The surface this binder covers on KhpA, an RNA-binding protein from Acidimicrobiia, is made mostly of helices, with a few loop residues alongside. It mixes nonpolar side chains with polar and charged ones.

The target sequence is: MSDAETTDPVVDEVVEDDAAAEGGEPAANAKSVLEYLVKQVVDDPEAVSVSTSEGRRGGIQLDVRVGEGDMGRVIGKRGRIAQSIRTVVRAAAVKDDTTVDIEFVD

The binder, a 77-residue miniprotein, starts as: EERAFREILEFVLRMLEESDGPEGKRIRRALMDIFRNFAGNKELYRAVVDFLKALLEEFGVSPDALEEFERFIESLQ

Every structure and outcome here comes from a prediction model, and nothing has been measured in the lab. Mutations are always in the binder, and each variant is built on, and compared with, the best design so far.

## Positions 29 and 47

What do R to I at position 29, in helix 2, and A to R at position 47, in helix 3, do? The starting design cannot be placed reliably on the target, so neither residue has known partners. The variant ranks lower and is dropped. Its placement is just as uncertain, leaving no contacts to explain why.

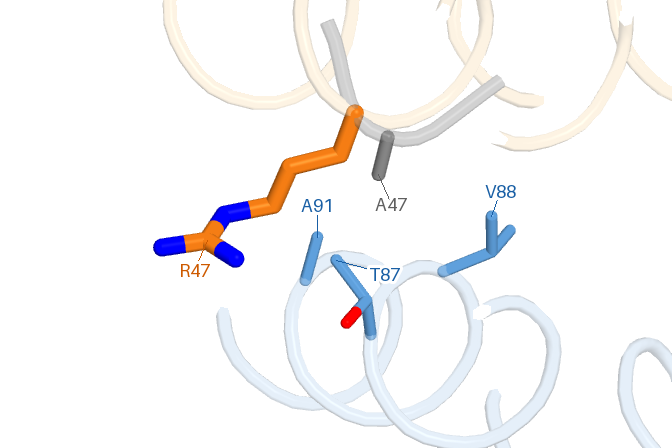
A to R at position 47 near target T87, V88 and A91, with the old side chain gray, the new one orange and the target blue. Dashes in these pictures mark polar contacts in a single prediction; a bond that most other predictions lack is treated as absent in the text.

## Positions 33, 48, 58 and 59

How about D to L at position 33, V to R at 48, E to W at 58 and F to W at 59? This set, spread over helices 2 and 3, is expected to hurt. The binder still has no dependable position on the target.

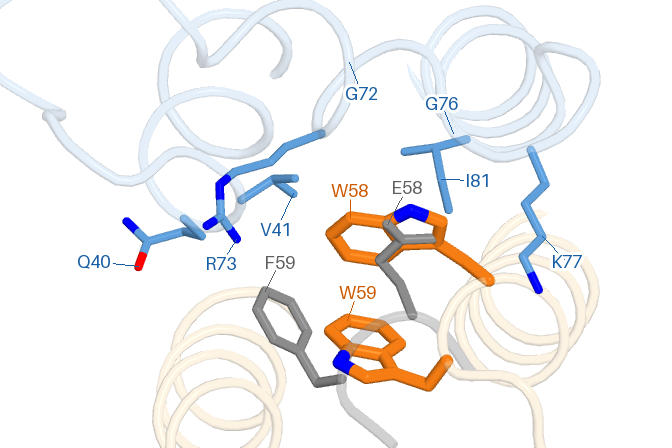
Mutations to W at positions 58 and 59, with target R73, K77 and I81.

## Positions 30, 43, 51 and 54

What follows from A to W at position 30, E to F at loop position 43, F to V at 51 and A to H at 54? Again the variant ranks lower, with no trustworthy interface to interpret.

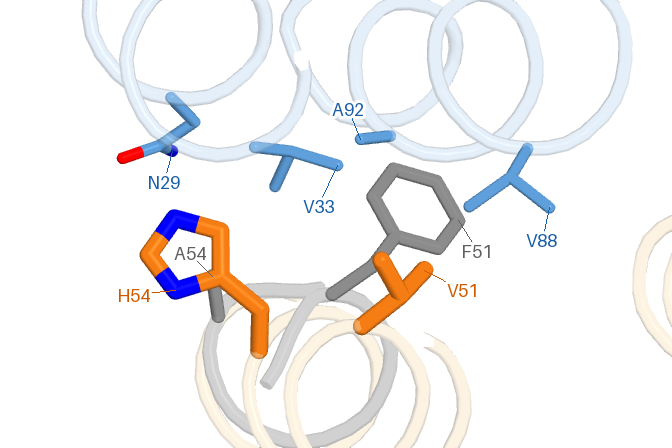
F to V at position 51 and A to H at 54 near target V33, V88 and A92, with the old binder laid onto the new pose.

## Positions 33, 44, 47 and 55

How does the binder take D to Y at position 33, plus L to F at 44, A to G at 47 and L to K at 55 in helix 3? The combination is predicted to impair binding. Placement remains unresolved, and the starting design stays.

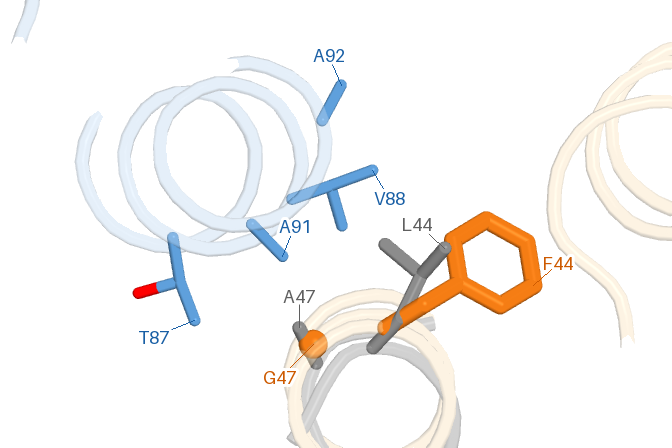
L to F at position 44 and A to G at 47, near target V88, A91 and A92.

## Positions 33, 47, 58 and 59

What about D to N at position 33, A to P at 47, E to D at 58 and F to Y at 59? This variant ranks far higher and becomes the best design so far, now with a well-defined interface.

Binder N33 hydrogen bonds to target Q40 and, through backbone, to Y36. P47 rests against target T87 and V88. D58 sits against target K77 and I81, with hydrogen bonds to K77 that involve backbone, while Y59 makes no consistent contact. Short polar side chains may anchor the helices while proline supplies a compact nonpolar surface, but no single mutation can take the credit.

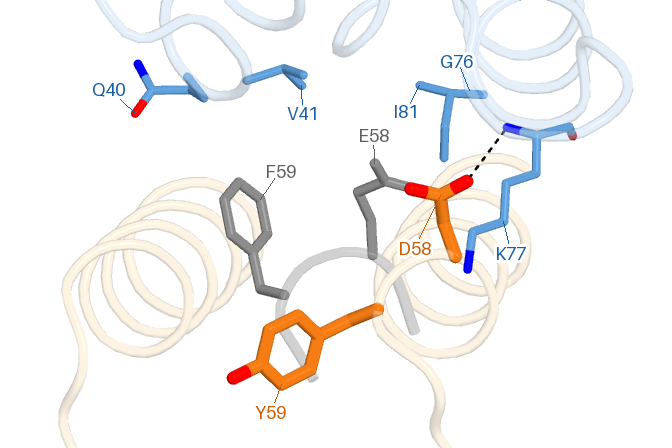
E to D at position 58 and F to Y at 59, with target G76, K77 and I81.

## Positions 20, 30, 37 and 57

What comes of D to S at position 20, A to I at 30, N to V at 37 and E to Q at 57? Binder D20 is off the interface, A30 touches target Q40, N37 touches Y36, and E57 forms a salt bridge with R80.

These mutations are expected to hurt. I30 and V37 keep the same partners and new contacts appear elsewhere, but Q57 only leans on target R80. Losing that charge pair is a plausible cost.

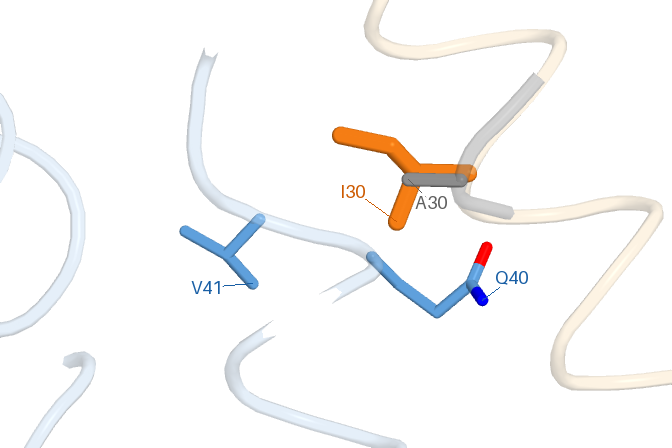
A to I at position 30, beside target Q40 and V41.

## Positions 38, 44, 54 and 55

How do F to Y at position 38, L to Y at 44, A to L at 54 and L to V at 55 fare? Binder F38 lies against target V33, Y36 and L37, L44 against A91 and A92, and L55 against I81. A54 grazes target R80, I81 and S84.

The variant ranks far lower, and the model can no longer place it reliably. Reshaping several nonpolar contacts at once may spoil the fit.

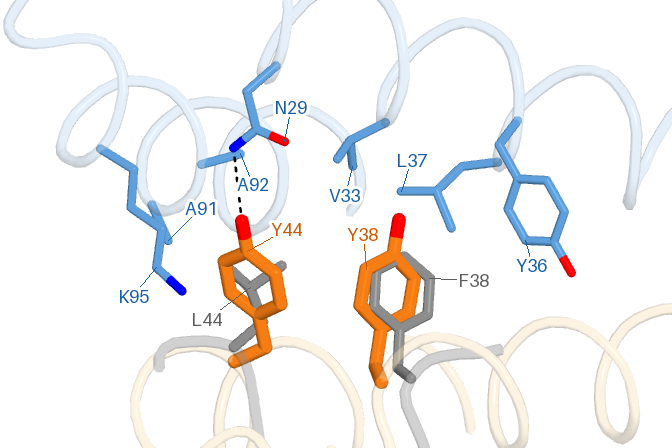
Mutations to Y at positions 38 and 44, with target V33, Y36, L37, A91 and A92.

## Positions 37 and 43

What happens with N to R at position 37 and E to Q at 43? Binder N37 touches target Y36, and E43 pairs with target K95. Binding is predicted to be impaired. R37 still meets Y36, but Q43 only brushes K95. Both mutations make the binder more positive, which may suit this lysine-bearing region poorly.

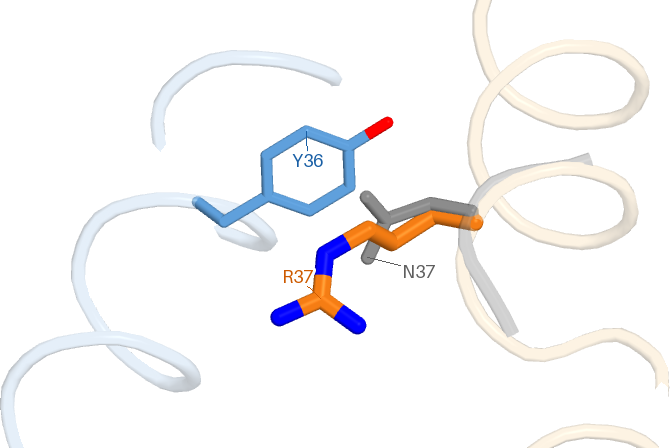
N to R at position 37, beside target Y36.

## Positions 38 and 57

What is the effect of F to H at position 38 with E to Q at 57? Binder F38 covers target V33, Y36 and L37, while E57 pairs with R80.

The pair is expected to hurt badly. H38 keeps only a faint contact with target V33, and Q57 loses the salt bridge. An earlier variant containing Q57 fell less, so the likely main cause is the smaller, more polar histidine leaving a nonpolar patch uncovered.

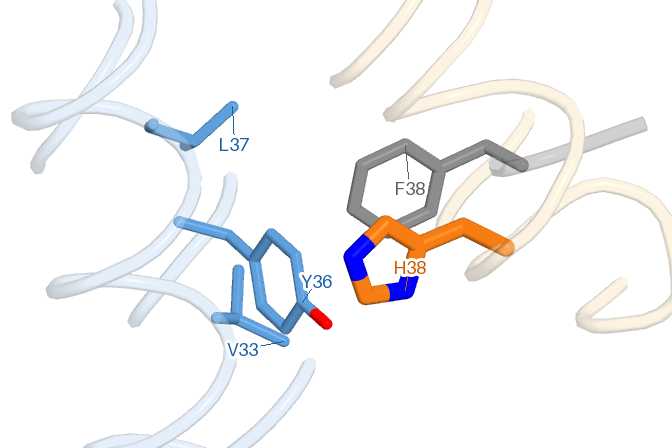
F to H at position 38, with target V33, Y36 and L37.

## Positions 23, 47, 50 and 58

Where do E to L at position 23, P to K at 47, D to S at 50 and D to A at 58 lead? Binder E23 pairs with target R73, P47 meets T87 and V88, D50 skims S84, and D58 hydrogen bonds to K77.

This variant ranks far lower and loses its defined placement. It removes acids and adds a lysine opposite a target carrying R73 and K77, so charge may contribute.

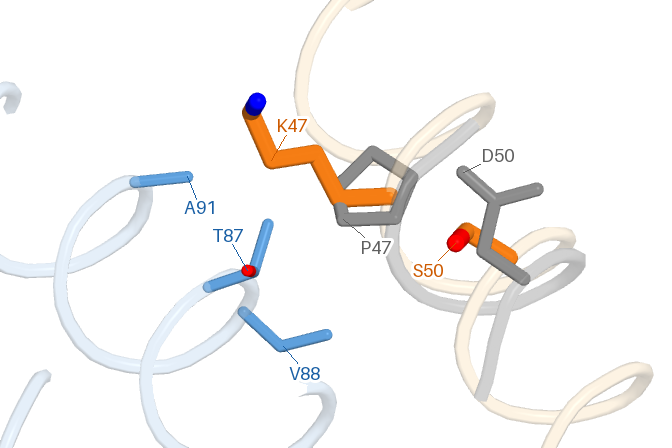
P to K at position 47 and D to S at 50, near target T87, V88 and A91.

## Positions 26 and 57

What do R to I at position 26 and E to R at 57 bring? Binder R26 forms a salt bridge with target D43 but also sits near the positive R73. E57 pairs with target R80.

Together they are predicted to impair binding. I26 touches target V41, D43 and R73, and R57 puts a positive charge beside R80. Relieving one repulsion apparently does not pay for creating another and giving up the salt bridges.

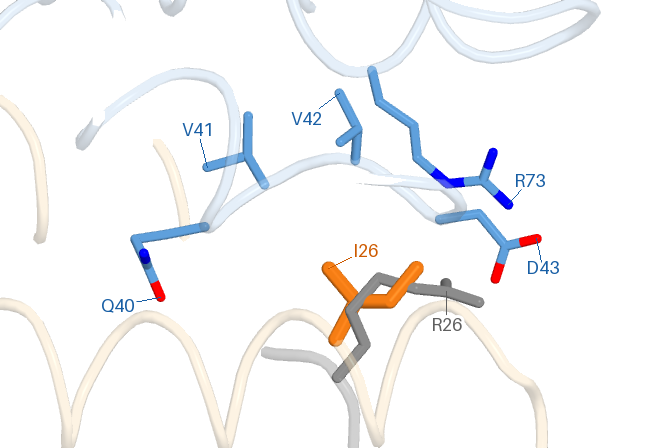
R to I at position 26, with target V41, D43 and R73.

## Positions 43 and 58

How much do E to S at position 43 and D to E at 58 matter? Binder E43 pairs with target K95, and D58 nestles against K77 and I81.

The variant ranks much lower. S43 merely grazes target A91. E58 touches G76 and I81 and still bonds to the K77 backbone, but loses the rest of the hold on K77. Binder R26 also loses its salt bridge to target D43. Glutamate keeps the charge, so length may matter here, though the mutation at 43 shares the suspicion.

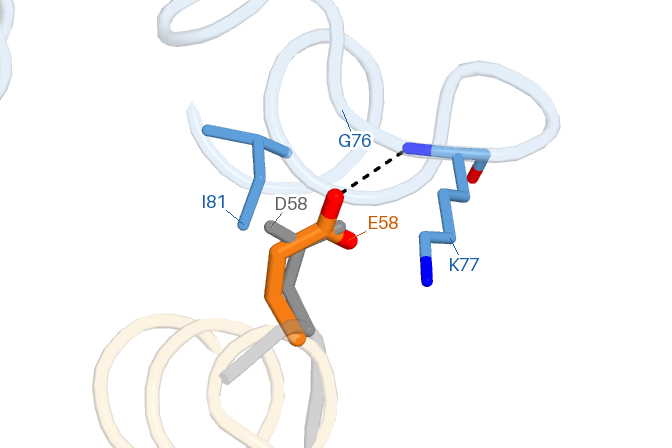
D to E at position 58, with target G76, K77 and I81.

## Positions 23, 30, 51 and 58

What about E to A at position 23, A to V at 30, F to Y at 51 and D to F at 58? Binder E23 pairs with target R73, A30 touches Q40, F51 lies on L37, S84 and I85, and D58 bonds to K77.

A large impairment of binding is predicted. Y51 adds a contact with target V41 and a hydrogen bond to the L37 backbone, and V30 still meets Q40. However, A23 loses R73, and F58 trades the K77 bonds for contact with R73 and I81. Those polar losses probably outweigh the gains.

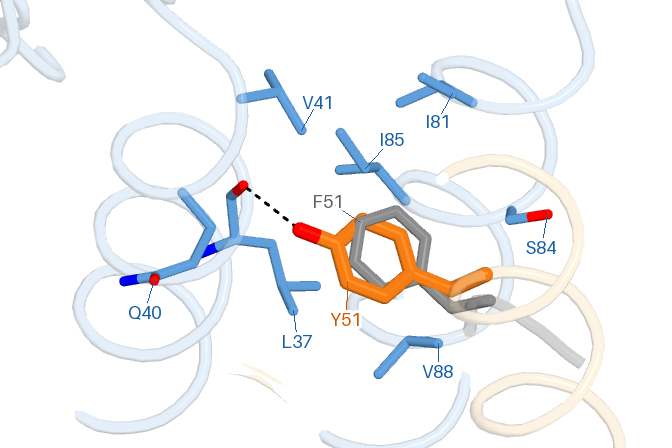
F to Y at position 51, with target L37, V41, S84 and I85.

## Positions 37 and 69

What results from N to E at position 37 and F to Y at 69? Binder N37 touches target Y36, while F69, in helix 4, is off the interface.

The pair is expected to help, and both mutations are carried forward. E37 still touches Y36, Y69 stays off the interface, and binder F38 loses contact with target L37. The contacts do not explain the gain, though extra negative charge or an effect on the binder's own fold might.

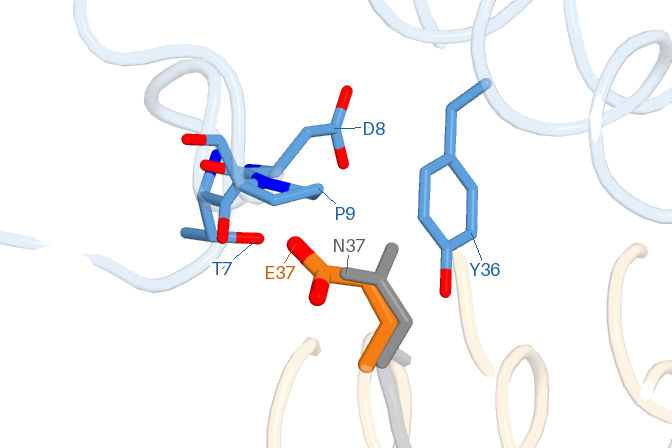
N to E at position 37, with target Y36 and residues T7, D8 and P9.

## Positions 8, 34, 37 and 41

How do I to V at position 8, I to V at 34, E to V at 37 and N to Q at 41 play out? Binder I34 sits against target L37 and Q40, and E37 against Y36. I8 and N41 have no regular partners.

The variant ranks far lower. Q41 gains a hydrogen bond to target K95 and V37 keeps Y36, but V34 only skims Y36, L37 and Q40. Valine may be too short to fill the space at 34.

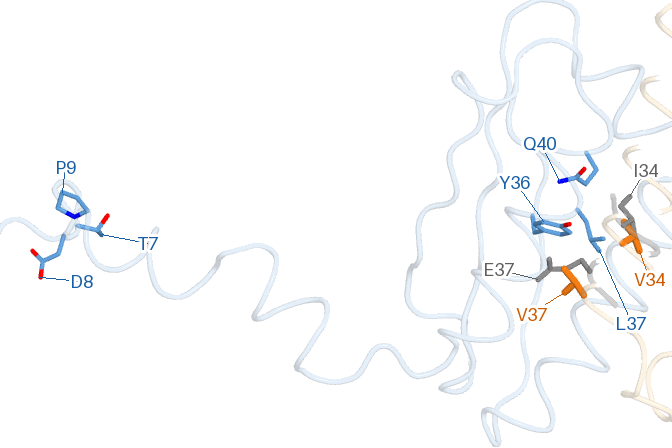
Mutations to V at positions 34 and 37, with target Y36, L37 and Q40.

## Positions 23, 34, 38 and 58

What follows E to Q at position 23, I to V at 34, F to M at 38 and D to G at 58? The old residues meet target R73, L37 and Q40, V33 and Y36, and K77 and I81, respectively.

This set is expected to hurt severely, and the placement becomes unreliable. Polar and nonpolar contacts are probably weakened together.

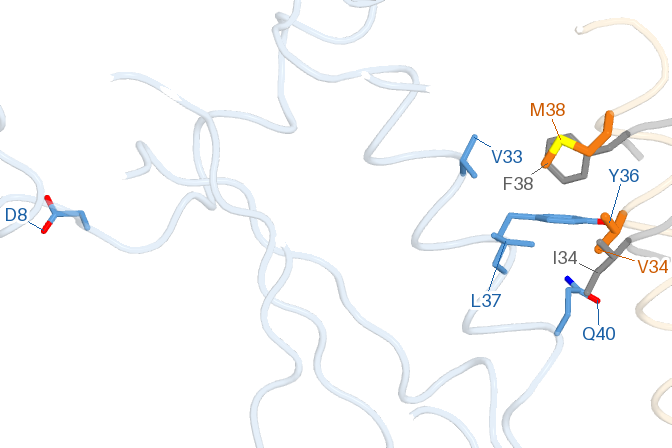
I to V at position 34 and F to M at 38, with target V33, Y36, L37 and Q40.

## Positions 30 and 49

What do A to I at position 30 and V to A at 49 do? Binder A30 touches target Q40, and V49 is off the interface.

The variant ranks lower. I30 keeps Q40, but binder I34 loses target L37 and Q40, and L55 loses I81, while other contacts form. The bulkier residue at 30 may shift the helices, though the mutation at 49 could too.

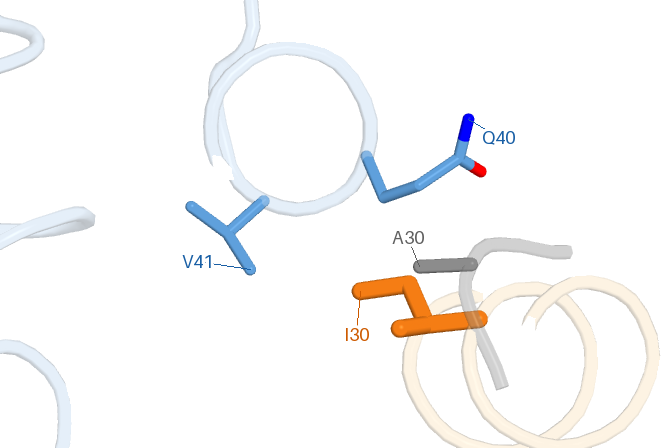
A to I at position 30, with target Q40 and V41.

## Positions 34, 38, 41 and 44

What comes of I to F at position 34, F to R at 38, N to F at 41 and L to Y at 44? Binder I34 meets target L37 and Q40, F38 meets V33 and Y36, and L44 meets A91 and A92. N41 has no regular partner.

The mutations are predicted to impair binding sharply, and no dependable placement remains. Larger rings and a new charge may not fit this nonpolar region.

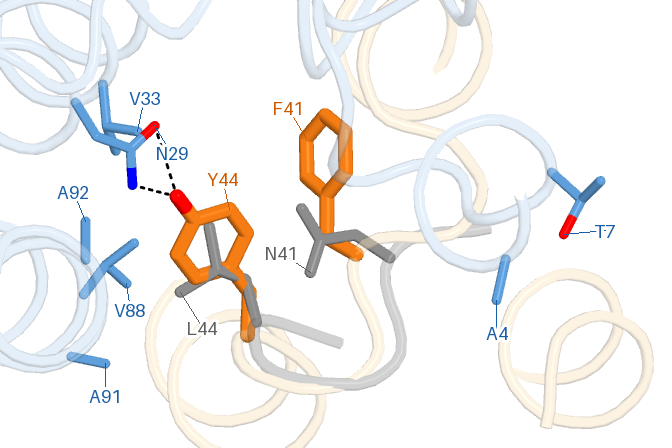
L to Y at position 44 and N to F at 41, near target V33, A91 and A92.

## Positions 2 and 48

How about E to P at position 2, in helix 1, and V to I at 48? Binder E2 is off the interface, and V48 touches target V88. The variant ranks lower. P2 makes no contact and I48 keeps V88, so the contacts leave the drop unexplained.

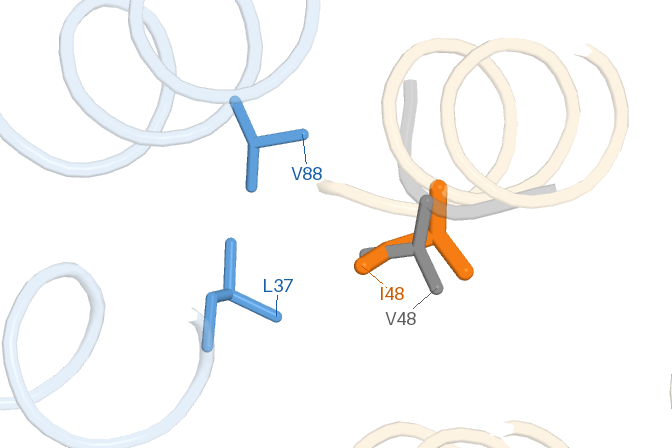
V to I at position 48, with target L37 and V88.

## What this target wants

The best design overall carries N33, E37, P47, D58, Y59 and Y69. It ranks far higher than the start, and its modelled interface is well defined.

Its sequence is: EERAFREILEFVLRMLEESDGPEGKRIRRALMNIFREFAGNKELYRPVVDFLKALLEDYGVSPDALEEYERFIESLQ

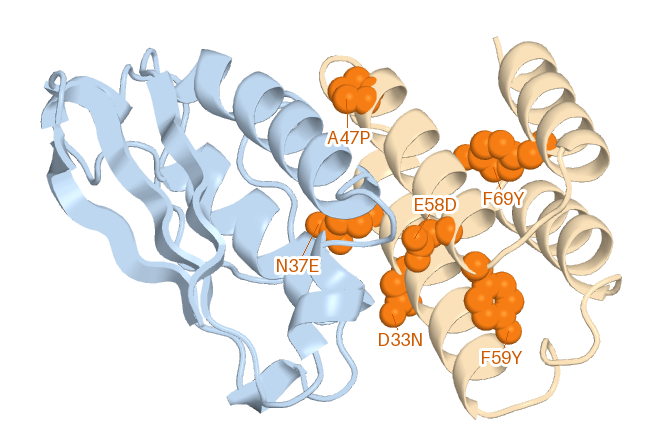
The whole final complex, with the target pale blue, the binder pale orange and side chains that differ from the start as orange spheres.

The predictions favor a nonpolar center on binder helices 2 and 3. F38 covers target V33 and Y36, I34 meets L37 and Q40, F51 meets L37, S84 and I85, and L55 meets V41 and I81. L44 lies against target A91 and A92, with P47 and V48 on V88. Around these, they favor a small residue at 30, N33 for hydrogen bonds to target Y36 and Q40, and E37 beside Y36.

They also favor acids facing the target's basic stretch: E23 for R73, E57 for R80, and the short D58 at K77.

Avoid removing or reversing those charges, lengthening D58, replacing F38, resizing I34 or enlarging A30 or L44. Since every variant combines mutations, these preferences are inferred from patterns, and the firmest concern positions 38 and 58, where every replacement of F or D comes with a large predicted loss.